Designing a small binder for ribosome maturation factor RimM

The target, RimM from an unclassified member of the Bacteroidota, has this sequence: MKKSIARKDFIQAGSVDKTHGTKGELRISLTTVKSYKEWAFLEIQGKPVPFYIESIHPTFDEGALLKLRDIDSVEKASEFVGRNLLIPIGKRKKSDLYVEDDFTGFALIDEKLGAIGVVEEIEEYPNQLLIRTNYNGQEVLIPAVEAFITEVNEKKQTIYLNLPDGLLDI

The starting design is a 74-residue minibinder: MLKLEEITLEEARKIIEKYNLKEEAIFEFEDNEPIEVYRIEFNGTSYIIMFGDDDEEAYVLHSDKSAEELFDDQ

Modelled complex:
């Protein structure tokens, strides 16, 4: 049996709605709380095709602005409109740093600020854990401490927060 | 237009050797075939070459040119 890169090993996580600006950005909609880190997969001719992410910035409408490497014009970006965004089914093999992968991609919702973004990574330091996320185009680190976390809802894949005023100075 | 062209593994390996490409990524899965990814920029066009270890085929992605110019042995 001929082996190939199998679409069956992926599920849809979103779609590309339209171009954004003139420099190749894409406005996307996400249908799952799991998020992309370094590589986005798009469905092209029925295959999951990886693209390197230069930047991804969540928006308040549960979408994001996505910039893919090498896609630097509206003409090139327009070829992505309408395509499905995919994520792999199942867990990736462990890497050299142990971080609980079930929280990557969880939505972050603050009592005052509302939707902040998604968990990109849980960073481990000797005496604390930090939640890394992208808020309004900036990388922010949120201490994973009980004073800030009001609920972790695994069913909704959401972490609810009550952050001190000014913690995410934008 | 974004075009995913199918090529043989032999052809993909020739391109990798010819342009001295380094592996950009390997996506490994518990129960599935890994995906190996290479990138080349040639004459202002970026190409992505992807395949698995046991695949008999590879795929080249481009937007406005054919992958044929990467082979140049015709």
């Amino acid at each position: 049996m001929k082996k190939s890169i199998a679409r069956k090993d992926f599920i849809q996580a979103g779609s590309v709605d339209k171009t954004h600006g003139t420099k190749g950005e894409l406005r996307i909609s996400l249908t799952t709380v799991k998020s992309y880190k370094e590589w986005a997969f798009l469905e092209i001719q029925g295959k999951p095709v990886p693209f390197y992410i230069e930047s991804i910035h969540p928006t308040f409408d549960e979408g994001a602005l996505l910039k893919l490497r090498d896609i630097d014009s509206v003409e090139k970006a327009s070829e992505f409109v309408g395509r499905n965004l995919l994520i792999p089914i199942g867990k990736r093999k462990k890497s050299d740093l142990y971080v609980e992968d079930d929280f990557t991609g969880f939505a972050l919702i603050d009592e005052k600020l509302g939707a902040i973004g998604v968990v990109e990574e849980i960073e481990e330091y000797p005496n604390q854990l930090l939640i890394r996320t992208n808020y309004n185009g900036q990388e922010v680190l949120i201490p994973a401490v009980e004073a800030f976390i009001t609920e972790v809802n695994e069913k909704k894949q959401t972490i609810y927060l009550n952050l001190p005023d000014g913690l995410l100075d934008i | 237009m974004l075009k995913l062209e199918e090529i043989t593994l032999e052809e993909a390996r020739k391109i990798i050797e010819k342009y001295n490409l380094k592996e950009e990524a390997i996506f490994e899965f518990e129960d599935n075939e890994p995906i190996e990814v290479y990138r080349i920029e040639f004459n202002g066009t970026s190409y992505i070459i992807m395949f698995g270890d046991d695949d008999e085929e590879a795929y080249v992605l481009h937007s406005d040119k054919s992958a044929e110019e990467l082979f140049d042995d015709q």

The binder's strands lie across a largely nonpolar patch formed by the target's Trp39, Phe41, Ile44, Val49, Pro50 and Phe51. Charged target residues border the site, including Lys2, Lys3, Arg69, Asp70, Glu79 and Lys93. Every structure here is computed, and every verdict on binding comes from a prediction about the interface, not from a measurement. Each design makes replacements in the best binder so far, called the reference, which at first is the starting design.

What is the verdict on Phe29→Leu + Asp31→Asn: tighter, looser or the same? Predicted binding is about the same. Leu29 rests against target Phe10, where the phenylalanine met target Pro88, and binder position 31 has no lasting contact either way. The binder's Glu28 and Glu30 let go of target Lys93 and Lys91, so this loop seems able to trade contacts cheaply. Neither replacement is kept.

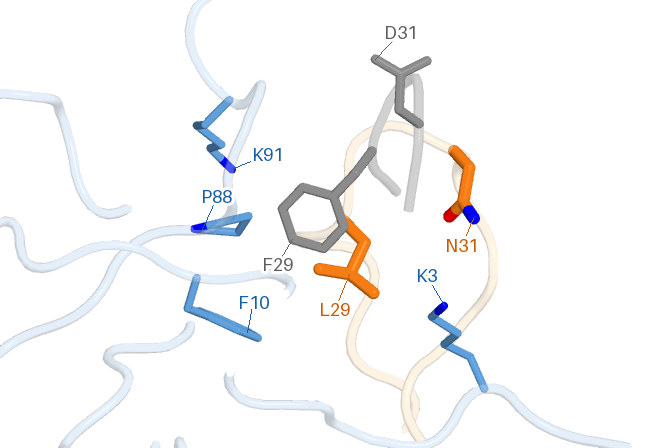
Phe29→Leu + Asp31→Asn, with old side chains in gray, new ones in orange, and target Lys3, Phe10, Pro88 and Lys91 in blue. Only one of the repeated predictions is pictured each time, with dashes for its possible hydrogen bonds; the description keeps to bonds found in a majority of the models.

Does Lys3→Arg + Arg39→Glu + Met50→Glu affect binding? It seems to: predicted binding weakens greatly, and no reliable complex emerges. In the reference, binder Lys3 only grazes target Gln45, but Arg39 forms a salt bridge with target Asp70, and Met50 sits among target Ile5, Val49 and Pro50. The glutamates would set one negative charge beside another and bury a charge in nonpolar surroundings. Either could account for the loss.

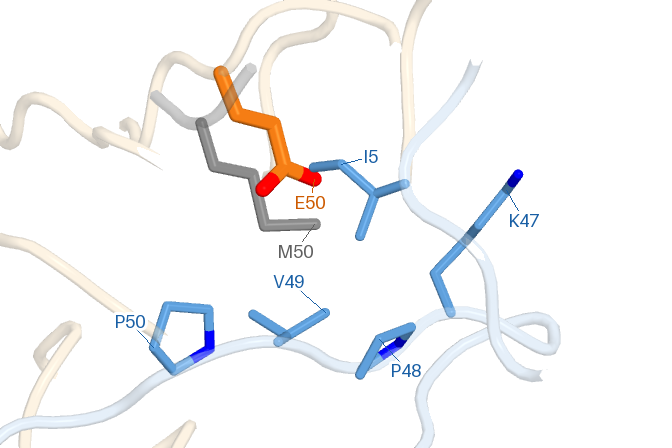
Met50→Glu with target Ile5, Lys47, Pro48, Val49 and Pro50.

Someone claims that Met1→Asn + Arg39→Gln + Met50→Phe makes a better binder. Do you agree? You should disagree; it is predicted to bind far worse, with no dependable placement on the target. The reference's Met1 hydrogen-bonds to target Glu79 through its backbone, as asparagine also could. Gln39, however, cannot form the salt bridge to target Asp70, and a rigid Phe50 may not fit where flexible methionine meets target Val49 and Pro50.

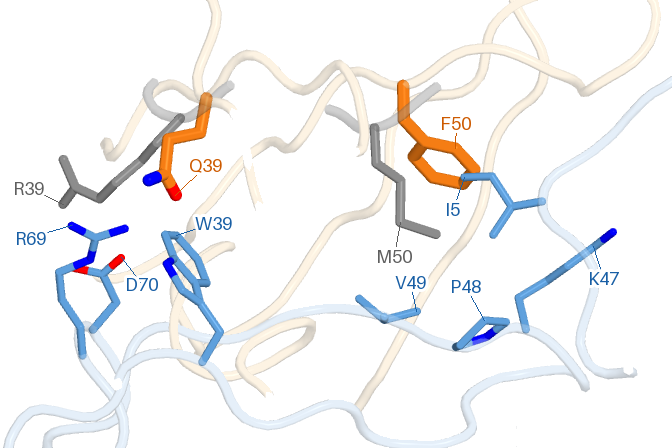
Met50→Phe + Arg39→Gln with target Ile5, Trp39, Val49, Arg69 and Asp70.

Which is expected to bind more tightly, Leu2→Ile + Glu30→Leu + Glu41→Ile or the reference? Neither; they look equivalent. Ile2 keeps the backbone hydrogen bond to target Glu79 and the packing against target Glu79 and Phe80, and it also reaches target Ile44. Leu30 still meets target Lys91, while binder position 41 stays out of the interface. The binder shifts and loses its salt bridge from Glu28 to target Lys93, with no evident net cost. The reference stands.

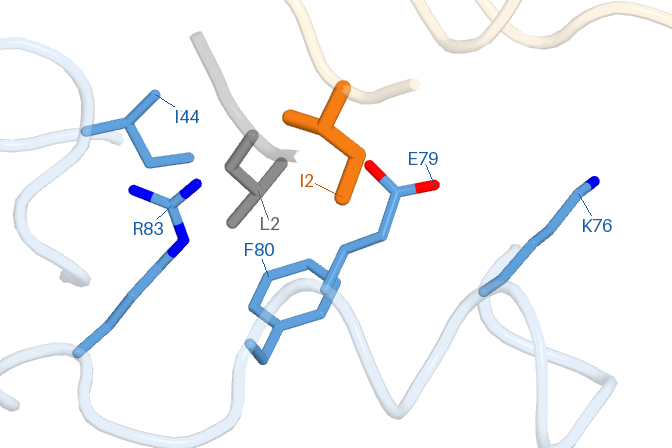
Leu2→Ile with target Ile44, Lys76, Glu79, Phe80 and Arg83.

What consequence does Phe27→Met + Glu30→Ile + Ile48→Val have? Modelled binding becomes weaker. The binder's Phe27 ring lies against target Trp39, Phe41 and Pro50, and its Ile48 against target Phe51, but neither Met27 nor Val48 holds a contact. Ile30 only brushes target Lys91. The binder moves, bringing its Ile26 onto target Trp39 and Pro50, which apparently does not make up for the lost nonpolar packing.

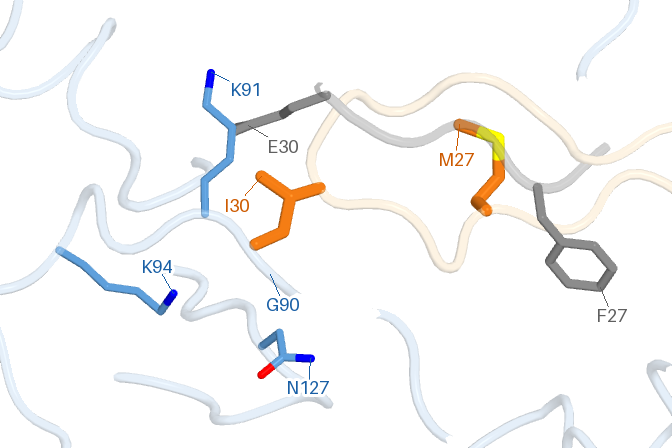
Glu30→Ile + Phe27→Met with target Gly90, Lys91, Lys94 and Asn127.

Is it true that Leu4→His + Glu28→Val would impair recognition of the target? True, and severely: the prediction finds no convincing bound arrangement. Leu4, on the binder's first strand, lies against target Lys47 and Val49 while its backbone hydrogen-bonds to target Gln45. A polar ring may suit that spot poorly. Val28 also gives up the salt bridge to target Lys93, but earlier designs lose that bridge without harm, so His4 is the likelier cause.

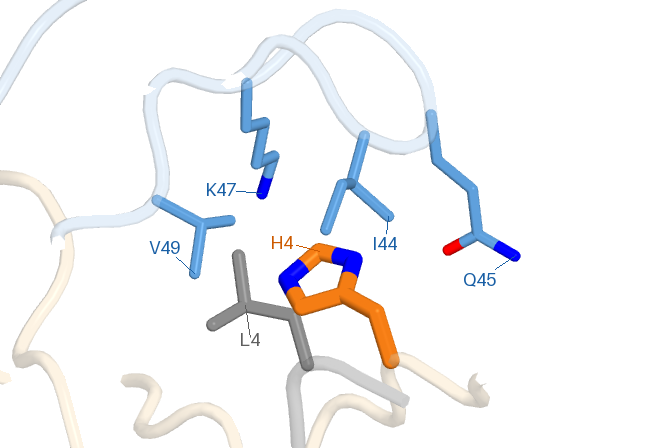
Leu4→His with target Ile44, Gln45, Lys47 and Val49.

Is binding tighter, looser or the same with Leu4→Glu + Glu33→Tyr? Much looser, by prediction, and the binder has no clear position. In the reference, binder Glu33 only skims target Lys3, so it has little contact to lose. Glu4 would put a carboxylate against target Val49, and any attraction to nearby target Lys47 seems unable to replace the leucine's nonpolar fit.

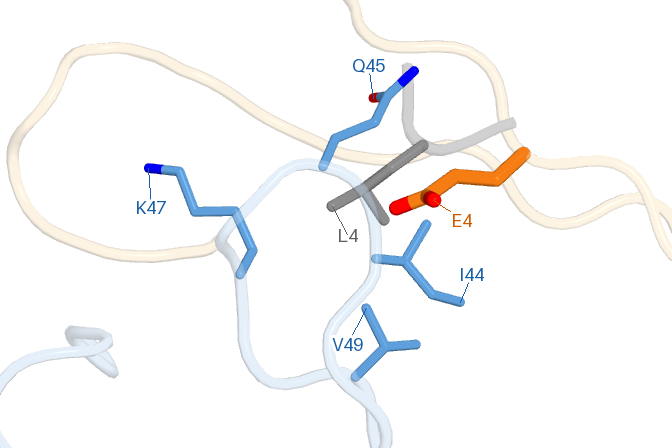
Leu4→Glu with target Ile44, Gln45, Lys47 and Val49.

Does Met1→Tyr + Glu6→Met + Glu28→Asp alter how the binder holds the target? Apparently so: computed binding weakens. Tyr1 keeps the backbone bond to target Glu79, but Met6 and Asp28 lose salt bridges to target Lys2 and Lys93. As the binder shifts, its Glu23 takes over target Lys2, while its Ala25 leaves target Trp39 and its Phe27 leaves target Trp39 and Phe41. Uncovering these aromatic residues may be the main cost.

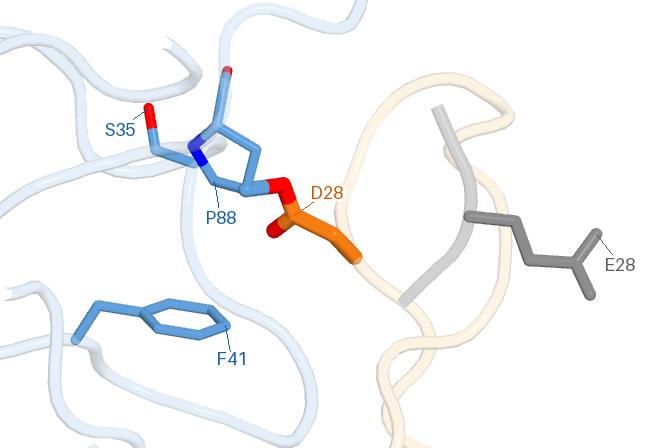
Glu28→Asp with target Ser35, Phe41 and Pro88.

Suppose Leu2→Ile + Phe29→Leu + Leu61→Phe is said to outdo the reference. Agree or disagree? Agree; it is predicted to bind better, and it becomes the reference. Ile2 and Leu29 keep their predecessors' contacts. Phe61, on the binder's last strand, retains target Ile44 and Phe51 and adds target Val49. Binder Asp64 gains a salt bridge to target Lys76, as binder Glu28 loses its own. The first two replacements have already appeared in neutral designs, which points to fuller packing by Phe61, although it is not tested alone.

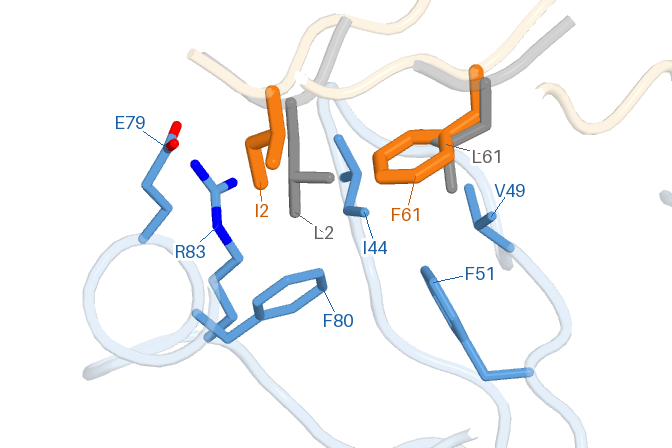
Leu2→Ile + Leu61→Phe with target Ile44, Val49, Phe51, Glu79 and Phe80.

Compare Met1→Lys + Pro34→Gln with the new reference: which binds more tightly? The reference does, by a wide predicted margin, and the variant cannot be placed with confidence. Binder Met1 now makes only glancing contact with target Glu79, and binder Pro34 has no stable partner, so the contacts do not explain this result. The proline may help hold its loop in shape.

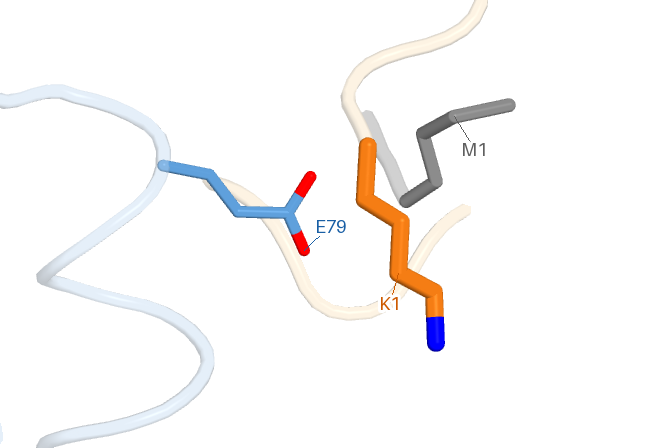
Met1→Lys with target Glu79.

What does Leu4→Met + Leu29→Ala do to binding? Predicted binding becomes far weaker, leaving no trustworthy complex. Methionine is nonpolar but lacks the branched shape that Leu4 presents to target Lys47 and Val49, and alanine may be too short to reach target Pro88. Binder position 4 could need a particular shape as well as hydrophobicity, though the two effects cannot be separated.

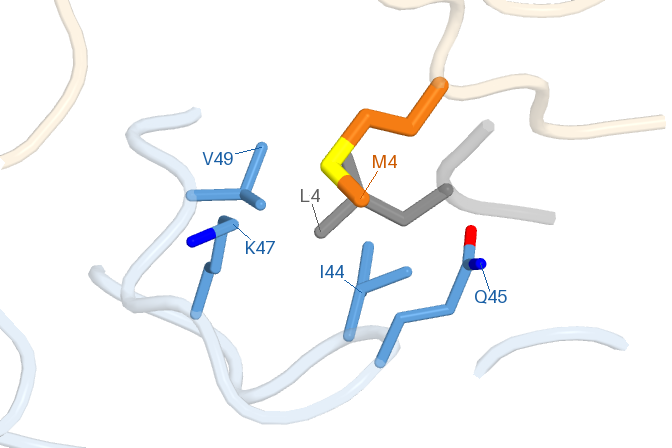
Leu4→Met with target Ile44, Gln45, Lys47 and Val49.

Glu28→Asp + Asp53→Glu would impair recognition: true or false? True, in the prediction. Neither binder loop residue has a regular partner in the reference. Asp28 now forms a salt bridge with target Lys3, while Glu53 meets target Ala6 and pairs with target Lys8. These gains leave the decline unexplained, and they show that extra salt bridges need not improve a design.

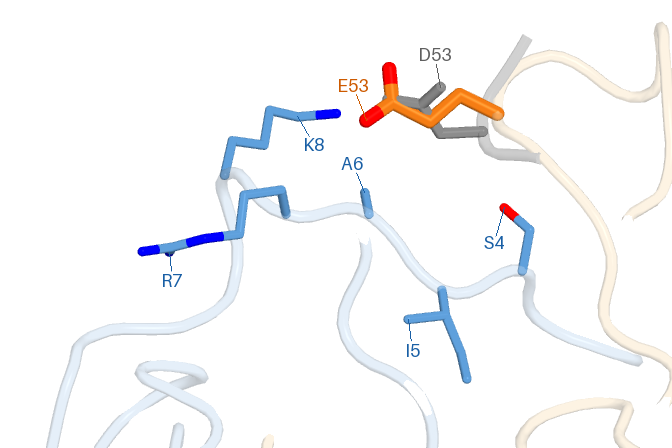
Asp53→Glu with target Ser4, Ile5, Ala6, Arg7 and Lys8.

How would you judge Glu24→Phe + Glu28→Asp + Asp31→Glu: tighter, looser or unchanged? Far looser, as modelled. Phe24 still lies against target Trp39 but cannot keep the glutamate's salt bridge to target Arg69. Binder positions 28 and 31 hold no contact before or after. The missing bridge is a plausible cause, especially as binder Arg39 now presses against target Arg69 without that acid to offset their like charges.

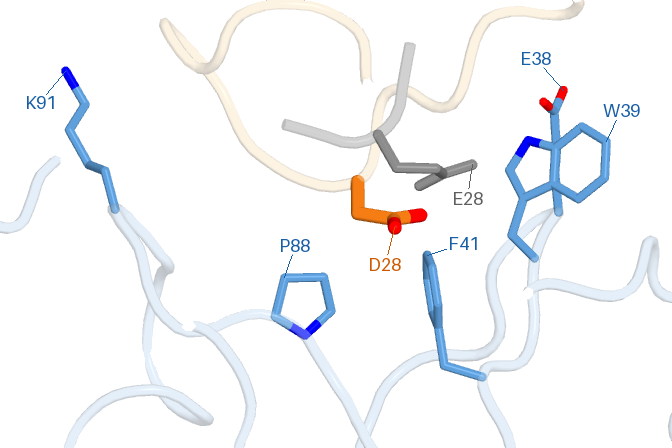
Glu28→Asp with target Glu38, Trp39, Phe41, Pro88 and Lys91.

Does Pro34→Trp + Asp53→Asn make any difference? It seems to: expected binding falls sharply, and the bound position becomes uncertain. Neither original residue consistently touches the target, so the contacts offer no explanation. As in the earlier design that removes binder Pro34, a disturbed loop just before the third strand is one possibility.

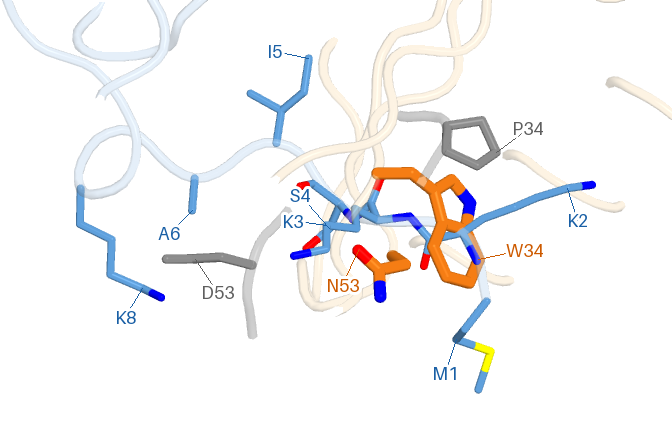
Pro34→Trp + Asp53→Asn with target Lys2, Lys3, Ser4, Ile5 and Lys8.

Would you agree that Glu28→Thr + Asp53→Ser + Phe61→Trp improves on the reference? No; it is predicted to bind far worse. Thr28 only grazes target Lys91, and Ser53 finds no partner. Trp61 keeps target Val49 and Phe51 but exchanges target Ile44 for Ile71. The binder shifts, parting its Ile48 from target Phe51 and its Asp64 from target Lys76. Tryptophan may be too bulky to sit here without displacing its neighbours.

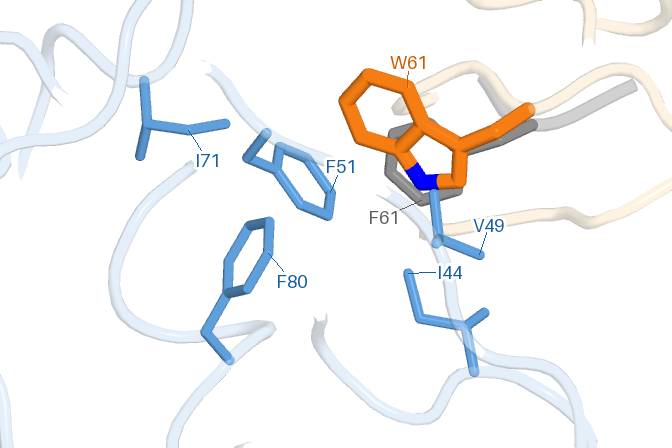
Phe61→Trp with target Ile44, Val49, Phe51, Ile71 and Phe80.

Between Asp31→Asn + Asn32→Ser and the reference, which holds the target more tightly? The variant is predicted to, and it is carried forward as the reference. Both loop positions go from no lasting contact to light ones, Asn31 with target Asp9 and Ser32 with target Lys3, Ser4 and Asp9. Removing a negative charge near that aspartate may help. Still, such faint contacts explain little, and Asn31 also appears in an earlier neutral design, so neither replacement earns sole credit.

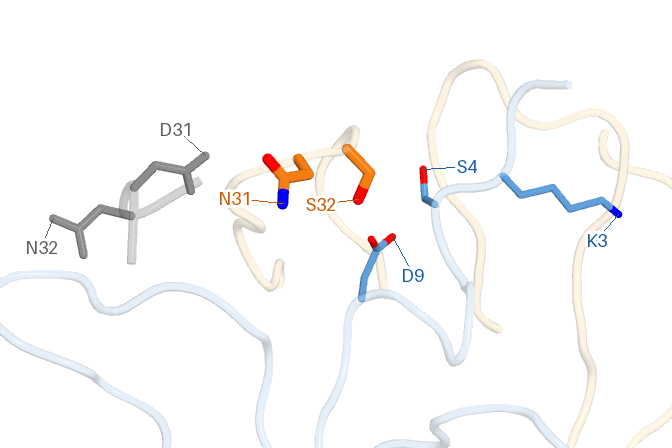
Asn32→Ser + Asp31→Asn with target Lys3, Ser4 and Asp9.

What follows from Arg39→Tyr + Ser46→Ala + Glu56→Asp? Computed binding becomes much weaker. In the reference, target Asp70 takes a salt bridge from binder Arg39 and a hydrogen bond from binder Ser46. Tyr39 offers it a hydrogen bond but no charge, and Ala46 only packing. Asp56 loses a faint contact with target Lys2, binder Val37 leaves target Pro50, and binder Asp55 loses a bond to the backbone of target Ser4. Poorer polar support for the target's Asp70 is a reasonable explanation.

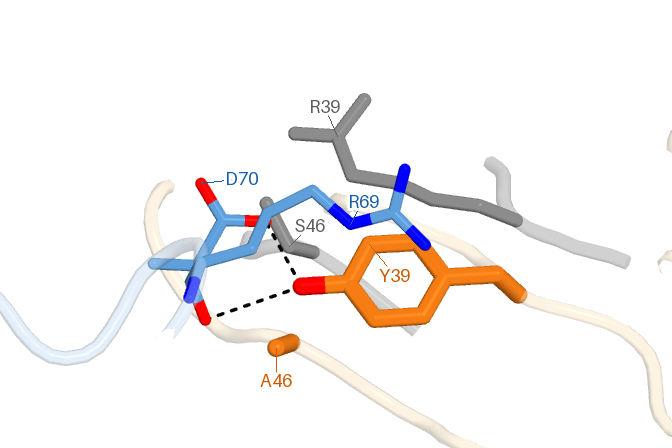
Arg39→Tyr + Ser46→Ala with target Arg69 and Asp70.

Is it fair to say that Glu56→Asp + Phe61→Leu + His62→Thr would impair recognition? Yes, recognition is predicted to suffer. Leu61 keeps target Val49 and Phe51 but loses target Ile44, which binder Ile2 picks up, and binder Ile48 comes away from target Phe51. Asp56 gains hydrogen bonds to the backbone of target Lys3, while binder position 62 stays uninvolved. The decline is consistent with leucine filling the space at binder position 61 less well than phenylalanine.

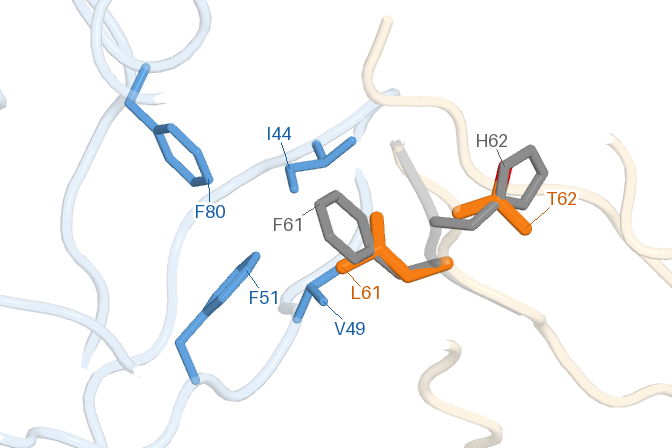
Phe61→Leu + His62→Thr with target Ile44, Val49, Phe51 and Phe80.

The best design overall carries Leu2→Ile + Phe29→Leu + Asp31→Asn + Asn32→Ser + Leu61→Phe. Its interface is modelled with confidence, and it is predicted to bind far better than the starting design. Its sequence is: MIKLEEITLEEARKIIEKYNLKEEAIFELENSEPIEVYRIEFNGTSYIIMFGDDDEEAYVFHSDKSAEELFDDQ

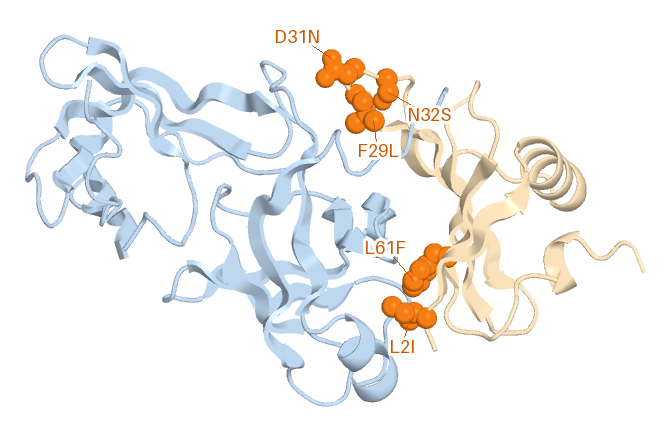
The final complex, with the target in pale blue, the binder in pale orange, and side chains that differ from the start as orange spheres.

For this target, the predictions favor strands with closely fitted nonpolar side chains, although grouped replacements make each position's role an inference. The binder's Leu4 covers target Lys47 and Val49, its Phe27 target Trp39, Phe41 and Pro50, its Ile48 target Phe51, and its Met50 target Ile5, Val49 and Pro50. At binder position 61, designs with phenylalanine fare better than those with leucine or tryptophan. Binder position 2 accepts leucine or isoleucine, and position 29 phenylalanine or leucine.

Around that core, the predictions favor an acid at binder position 24 facing target Arg69, binder Arg39 and Ser46 facing target Asp70, and the small neutral pair Asn31 and Ser32 in the binder loop near target Asp9. They argue against putting charge into the nonpolar patch, reshaping binder Leu4, Phe27 or Met50, removing binder Pro34, and counting on new loop salt bridges to improve a design.